# Nanobody mutations at the ClpS interface

The target was the ATP-dependent Clp protease adaptor ClpS from Rhizobium: MAENDVVLAPRVKTTPKVEKPKLYKVLLFNDDYTPREFVVMVLKYVFRADGSSAEKIMLTAHMKGSSVVAVYTKDIAETKVKEAMDLAKEAGFPLMFTAEPEE

The starting nanobody, numbered sequentially along its chain, was: QVQLVESGGGLVQAGGSLRLSCAASGFTLGSVDVWWYRQAPGKEREWVAAIKSGSSKAWYADSVKGRFTISRDNAKNTVYLQMNSLKPEDTAVYYCNVDLDVGRGRDESYWGQGTQVTVSA

Predicted starting complex, target first:
Amino acid sequence: MAENDVVLAPRVKTTPKVEKPKLYKVLLFNDDYTPREFVVMVLKYVFRADGSSAEKIMLTAHMKGSSVVAVYTKDIAETKVKEAMDLAKEAGFPLMFTAEPEE
Amino acid sequence: QVQLVESGGGLVQAGGSLRLSCAASGFTLGSVDVWWYRQAPGKEREWVAAIKSGSSKAWYADSVKGRFTISRDNAKNTVYLQMNSLKPEDTAVYYCNVDLDVGRGRDESYWGQGTQVTVSA
Repeated sequence: MAENDVVLAPRVKTTPKVEKPKLYKVLLFNDDYTPREFVVMVLKYVFRADGSSAEKIMLTAHMKGSSVVAVYTKDIAETKVKEAMDLAKEAGFPLMFTAEPEE
Repeated sequence: QVQLVESGGGLVQAGGSLRLSCAASGFTLGSVDVWWYRQAPGKEREWVAAIKSGSSKAWYADSVKGRFTISRDNAKNTVYLQMNSLKPEDTAVYYCNVDLDVGRGRDESYWGQGTQVTVSA
């Protein structure tokens, strides 16, 4: 993702250092217990992946241990991870997502 | 320049076979996972098969399991999809796809132009 533009400086004072928003990648981790169909549903419902993308993300996690689901600002990434993990917890599955800085 | 080119499609009668090729340029195909998708008219694109980077390990959609085989020839920088026992419902444009790391843990998706497969009853 492209970096955002620099935000405003105060009028007559030294400009506060403005950091561009850090982006966070959401990772999905493979496990042996969560059904394939449930993983695809979470990716589509919480992360708005289309069906073919959701299948690719799920299978990539199976093939490599993890897969990047999406990239967001920190607050959004953390909210989406919580939503996904709450759904998994309610369904009784150990499905795991994390939010990590994209640097 | 990264490029994927599918070939080998055509018209075939039900029960027949075709072998599709996905030739890559601008990167080493053996170092990435390679995916086959297909799209029939009026339908969403669906996943068909995948082969893992650096190996012959492969996965298949249930609808093609046992009939299709994905393989890799690293010397030719090419992946193949052998399609046997073809059915009219296999009629679609077939695409190969890779994701390439463009830095900072980010991938970009690359697709070929597709190759038409038509299976007549």

None of these binders was made or tested; every structure and binding effect here was computed.

## The binder's CDR1 and its neighbors

In the first round, p.Trp35Asp was predicted to reduce binding sharply relative to the baseline, the best design to date. The binder's Trp35, in CDR1, had rested against Lys56, Leu59 and Met63 on a target helix, and the aspartate variant had no reliable pose. A small, charged side chain probably could not replace a broad ring on this largely nonpolar surface.

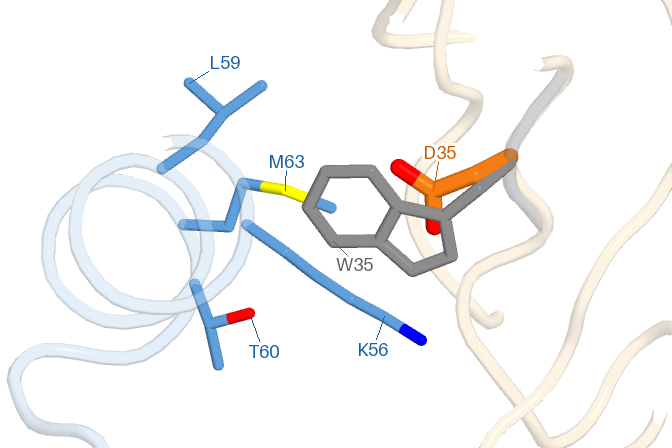
p.Trp35Asp on the earlier pose, with the old side chain gray, the new one orange and target Lys56, Leu59, Thr60 and Met63 blue. The close-ups each come from a single predicted structure, whose polar contacts are dashed; the discussion ignores those that don't recur across predictions.

Next came p.Trp35Tyr + p.Lys52Tyr + p.Arg106Lys: a much worse predicted binder. Besides shrinking the ring at 35, it replaced CDR2's Lys52, which had hydrogen-bonded to the target's Met63 backbone, and CDR3's Arg106, which had formed a salt bridge with target Glu102. No dependable pose emerged, and no single mutation could be blamed.

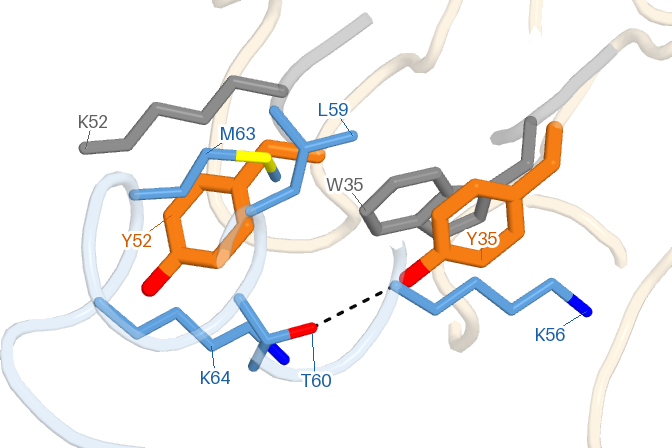
p.Trp35Tyr + p.Lys52Tyr beside target Lys56, Leu59, Thr60, Met63 and Lys64.

In this binder, p.Asp33Val + p.Lys52Arg + p.Asp99Tyr greatly reduced modelled binding. Asp33 in CDR1 had paired with target Lys64, and Asp99 in CDR3 with target Lys56. Removing both negative charges while keeping a positive one at 52 plausibly suited these lysines poorly, and the variant could not be placed with confidence.

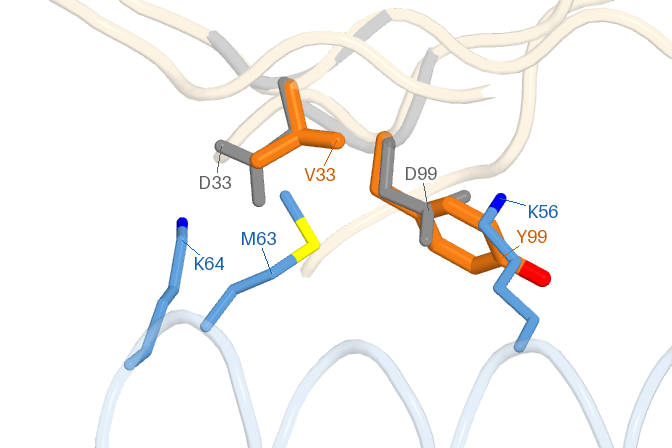
p.Asp33Val + p.Asp99Tyr on the earlier pose, with target Lys56, Met63 and Lys64.

Per the model, p.Trp35Leu + p.Ile51Phe + p.Val98Pro probably lowered affinity a great deal. Leucine kept position 35 nonpolar but offered less surface to the helix. Ile51 in CDR2 and Val98 in CDR3 had made no consistent target contact, though a bulky ring or a proline might have disturbed the binder's own structure. The pose was uncertain.

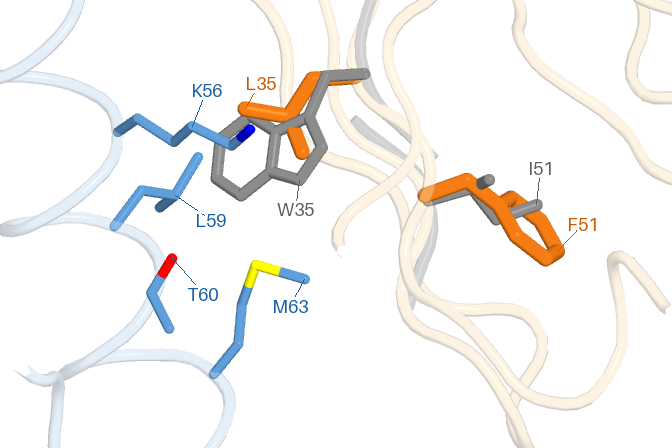
p.Trp35Leu + p.Ile51Phe on the earlier pose, with target Lys56, Leu59, Thr60 and Met63.

## CDR3 near the target's acidic tail

Applied to the baseline, p.Arg104Pro strongly disfavored binding in the prediction. The binder's Arg104 had only grazed target Glu102 and Glu103, so its contacts hardly explained why no credible pose remained. Proline restricts the backbone and may have forced CDR3 into an unsuitable shape.

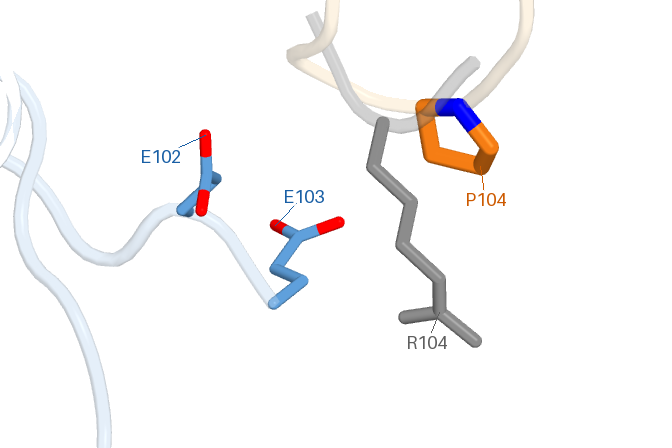
p.Arg104Pro near target Glu102 and Glu103.

The following round examined p.Trp35Tyr + p.Arg104Lys, predicted to be far looser than the baseline. Both mutations were conservative, keeping an aromatic ring and a positive charge, yet the model found no reliable pose. The tryptophan's much closer contact with the target made its loss the likelier cause, though this was not isolated.

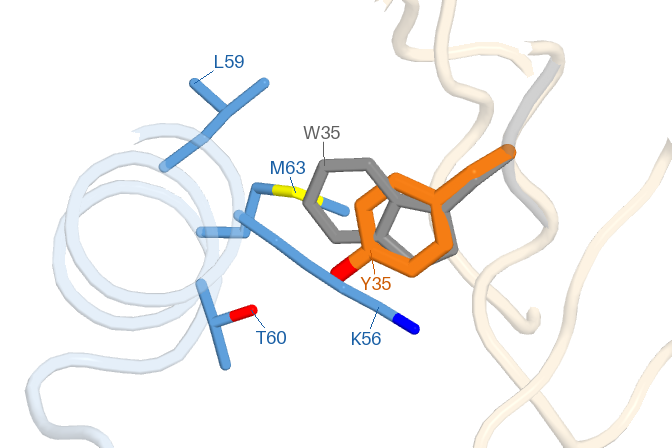
p.Trp35Tyr on the earlier pose, with target Lys56, Leu59, Thr60 and Met63.

What p.Arg106Lys + p.Ser109Gly did to predicted binding was reduce it. The binder's Arg106 had packed and paired with target Glu102, while Ser109 had just brushed target Lys56. Lysine offers fewer hydrogen bonds than arginine and glycine loosens a loop; either could have contributed, and the pose was too uncertain to tell. The starting design remained the baseline.

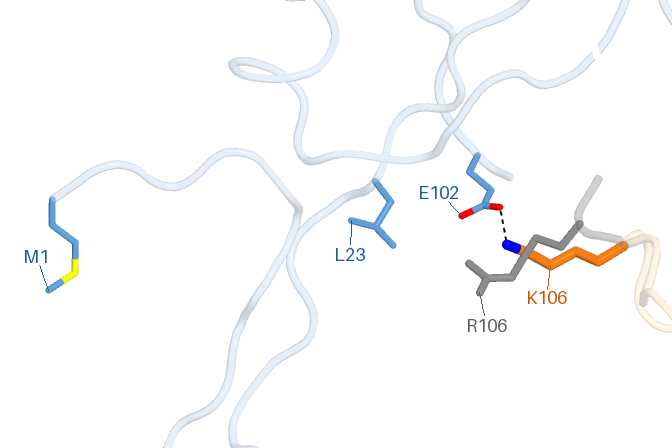
p.Arg106Lys with target Met1, Leu23 and Glu102.

## CDR2 against the target helix

Then came p.Lys52Glu: a better predicted binder, and the new baseline. The binder's lysine had touched target Met63 and bonded to its backbone, whereas the glutamate lay against target Lys64. Swapping a like charge for an opposite one near that lysine was the likely benefit. The pose shifted, bringing framework Trp47 onto target Met63, while the binder's Trp59 left target His62 and Arg106 lost its hold on target Glu102.

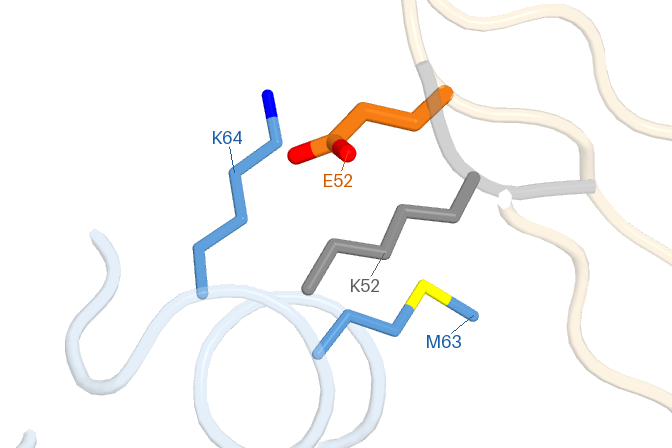
p.Lys52Glu beside target Met63 and Lys64.

In this binder, p.Trp35Glu + p.Trp59Val severely reduced computed binding. Trp35 had still covered target Lys56, Leu59 and Met63, and CDR2's Trp59 had leaned on Met63. With both rings gone, no trustworthy pose was found. As with aspartate earlier, a charge at 35 probably fitted the nonpolar patch badly.

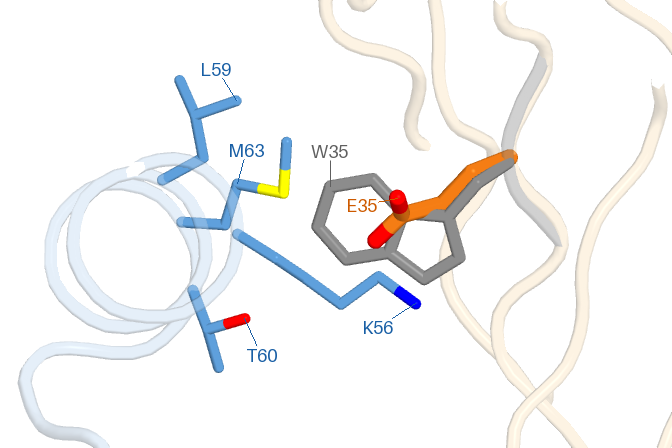
p.Trp35Glu on the earlier pose, with target Lys56, Leu59, Thr60 and Met63.

According to the model, p.Trp59Ile + p.Arg104Leu probably boosted affinity greatly, and the pair was carried forward. Where the binder's Trp59 had rested on target Met63, Ile59 reached target Leu59, His62 and Met63. The pose moved again: binder Asp33 gained packing against Met63 and Lys64, Glu52 gained Met63, and Trp47 lost it. A compact, branched side chain may have let the helix sit closer. Position 104 had no stable contact before or after, but an indirect contribution could not be excluded.

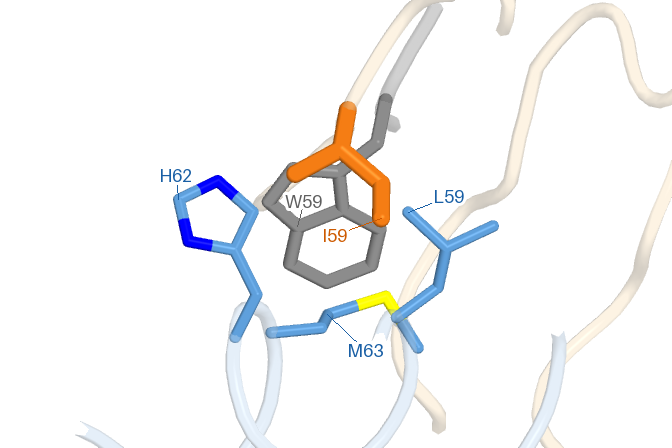
p.Trp59Ile against target Leu59, His62 and Met63.

Applied to this baseline, p.Arg106Lys was essentially binding-neutral in the model and was not kept. Neither side chain held a lasting target contact in this pose, which probably explained why exchanging one positive residue for another mattered so little.

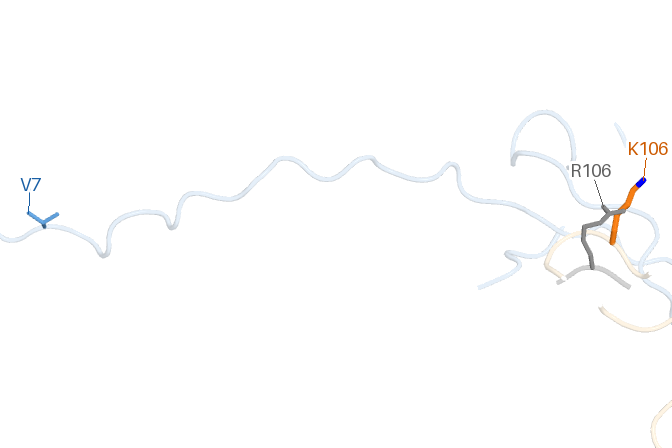
p.Arg106Lys with target Val7.

The next variant carried p.Ile51Val + p.Ile59Leu + p.Asp99Leu and was predicted to be much looser than the baseline. The binder's Ile51 had only skimmed target Met63, and Ile59 had fitted against target Leu59, His62 and Met63; both replacements were chemically mild. Removing Asp99's salt bridge to target Lys56 was the strongest suspect, although the combined mutations and an unresolved pose left that open.

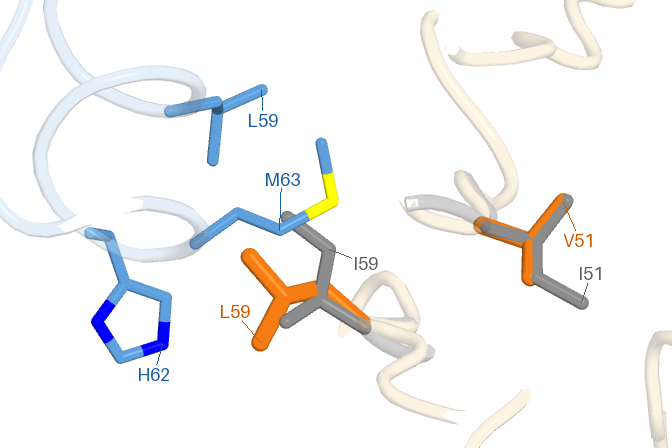
p.Ile51Val + p.Ile59Leu on the earlier pose, with target Leu59, His62 and Met63.

## Charges around the target's Lys64

The predicted effect of p.Asp33Val was to reduce binding steeply. The binder's Asp33 had packed against target Met63 and Lys64 and formed a salt bridge with the lysine; with valine, no convincing pose was found. Valine is similar in size but uncharged, so this single mutation suggested that the carboxylate mattered.

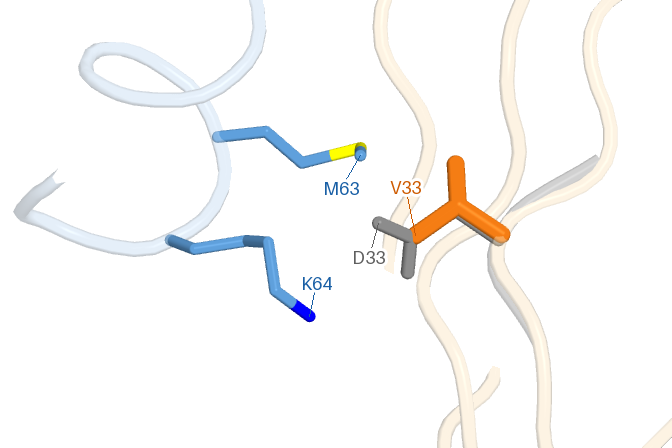
p.Asp33Val on the earlier pose, with target Met63 and Lys64.

After that came p.Glu52Arg: a far worse predicted binder. By then the binder's Glu52 also had a salt bridge to target Lys64, besides packing against it and Met63. The arginine variant had no dependable pose, probably because repulsion replaced attraction. This agreed with the earlier preference for glutamate over lysine.

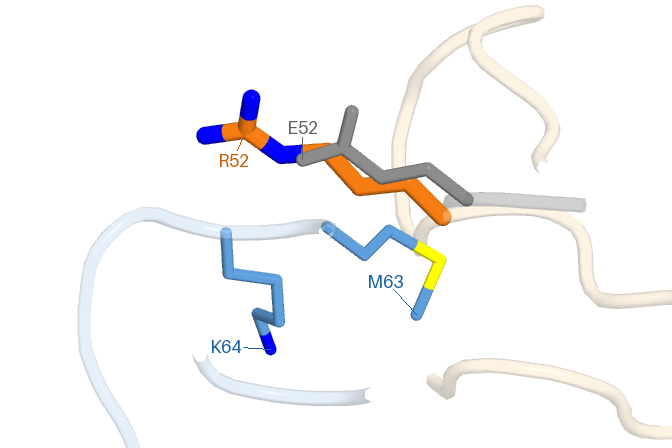
p.Glu52Arg beside target Met63 and Lys64.

## CDR3 at the target's strands, and CDR2 beside Met63

In this binder, p.Asp101Pro + p.Gly105Asp + p.Asp107Trp boosted predicted binding, and all three entered the baseline. Asp107 had made no steady contact, but Trp107 settled on Val68 in a target strand. Gly105 had merely grazed target Glu102, whereas Asp105 met target Lys25, Val68 and Glu102, despite sharing the glutamate's charge. Position 101 remained without a steady contact.

As the pose shifted, the binder's Ser53 gained a hydrogen bond to target Lys64, and Leu104 reached target Glu102. Wider coverage of the target, perhaps helped by proline stiffening the loop, was a plausible cause, but no mutation could be credited alone.

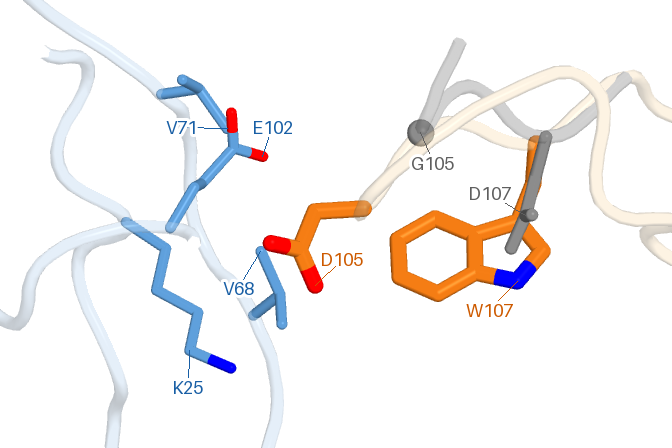
p.Gly105Asp + p.Asp107Trp with target Lys25, Val68, Val71 and Glu102.

Per the model, p.Ile51Phe + p.Ile59Glu + p.Leu104Val probably lowered affinity. The binder's Glu59 kept target His62 and Met63 but lost target Leu59, a poor partner for a charged group. Phe51 lost the isoleucine's faint touch on Met63, while Val104 still met target Glu102. Binder Asp33 also lost its packing on Met63 and Lys64, and Ser53 its hydrogen bond, suggesting a looser fit along the helix.

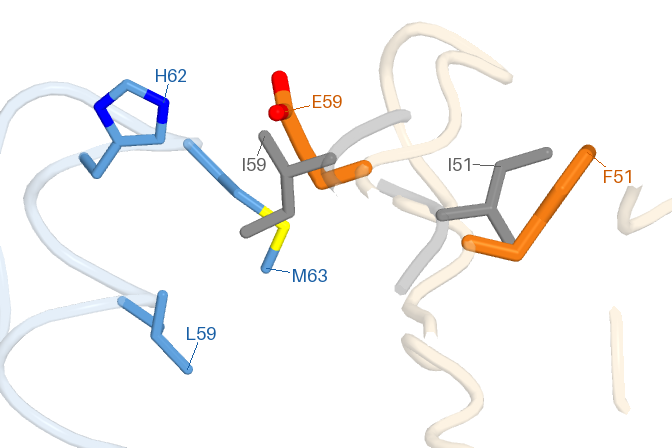
p.Ile51Phe + p.Ile59Glu with target Leu59, His62 and Met63.

Applied to the same baseline, p.Ile51Phe + p.Leu104Val + p.Arg106Gly heavily disfavored modelled binding. The binder's Arg106 had regained its salt bridge to target Glu102, which Leu104 had also touched; none of the new side chains kept a steady target contact. Asp33's packing and Ser53's bond with target Lys64 disappeared, as did Asp105's contact with target Val68. Losing the arginine may have released CDR3, though the two mutations shared with the previous round could also have contributed.

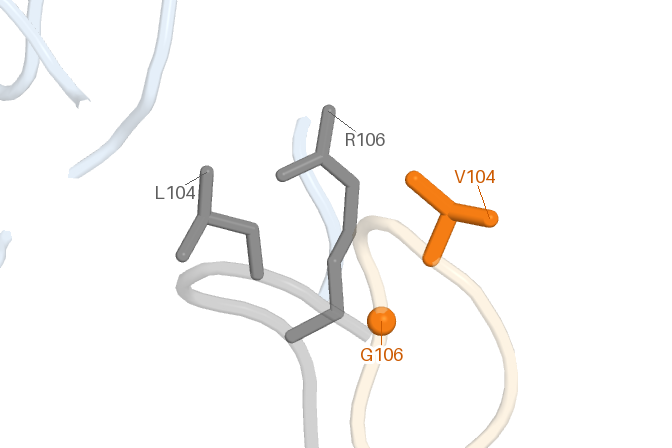
p.Leu104Val + p.Arg106Gly, with the old binder laid onto the new pose and no target residue near enough to draw.

## What ClpS wanted from a binder

The best design carried p.Lys52Glu + p.Trp59Ile + p.Asp101Pro + p.Arg104Leu + p.Gly105Asp + p.Asp107Trp. It was predicted to bind far better than the starting nanobody, with a confidently modelled interface.

Its sequence was: QVQLVESGGGLVQAGGSLRLSCAASGFTLGSVDVWWYRQAPGKEREWVAAIESGSSKAIYADSVKGRFTISRDNAKNTVYLQMNSLKPEDTAVYYCNVDLPVGLDRWESYWGQGTQVTVSA

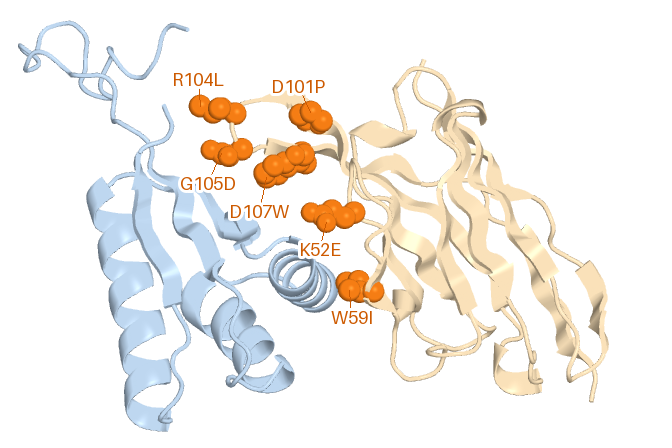
The whole complex, with the target pale blue, the binder pale orange and side chains that differ from the start as orange spheres.

The predictions favored nonpolar cover for the target's Leu59 and Met63, with acidic partners for the flanking lysines. On the binder, that meant tryptophan at 35 and isoleucine at 59, the latter supported only in combination. Binder Asp33 and Glu52 paired with target Lys64, helped by Ser53, while Asp99 and Asn97 engaged target Lys56. Binder Trp47, Ala50 and Lys57 completed the contact with the helix but were never varied.

Beyond the helix, the predictions favored a CDR3 that reached target Lys25, Val68 and Glu102, here through Leu104, Asp105, Arg106 and Trp107. Their separate contributions remained unknown, and Arg106's salt bridge depended on the pose.

The single mutations argued most clearly against aspartate at binder position 35, losing the acid at 33, a positive charge at 52 and proline at 104. Every variant that replaced Trp35, removed Asp99 or introduced Phe51 was also predicted to bind worse, although most of that evidence came from combined mutations.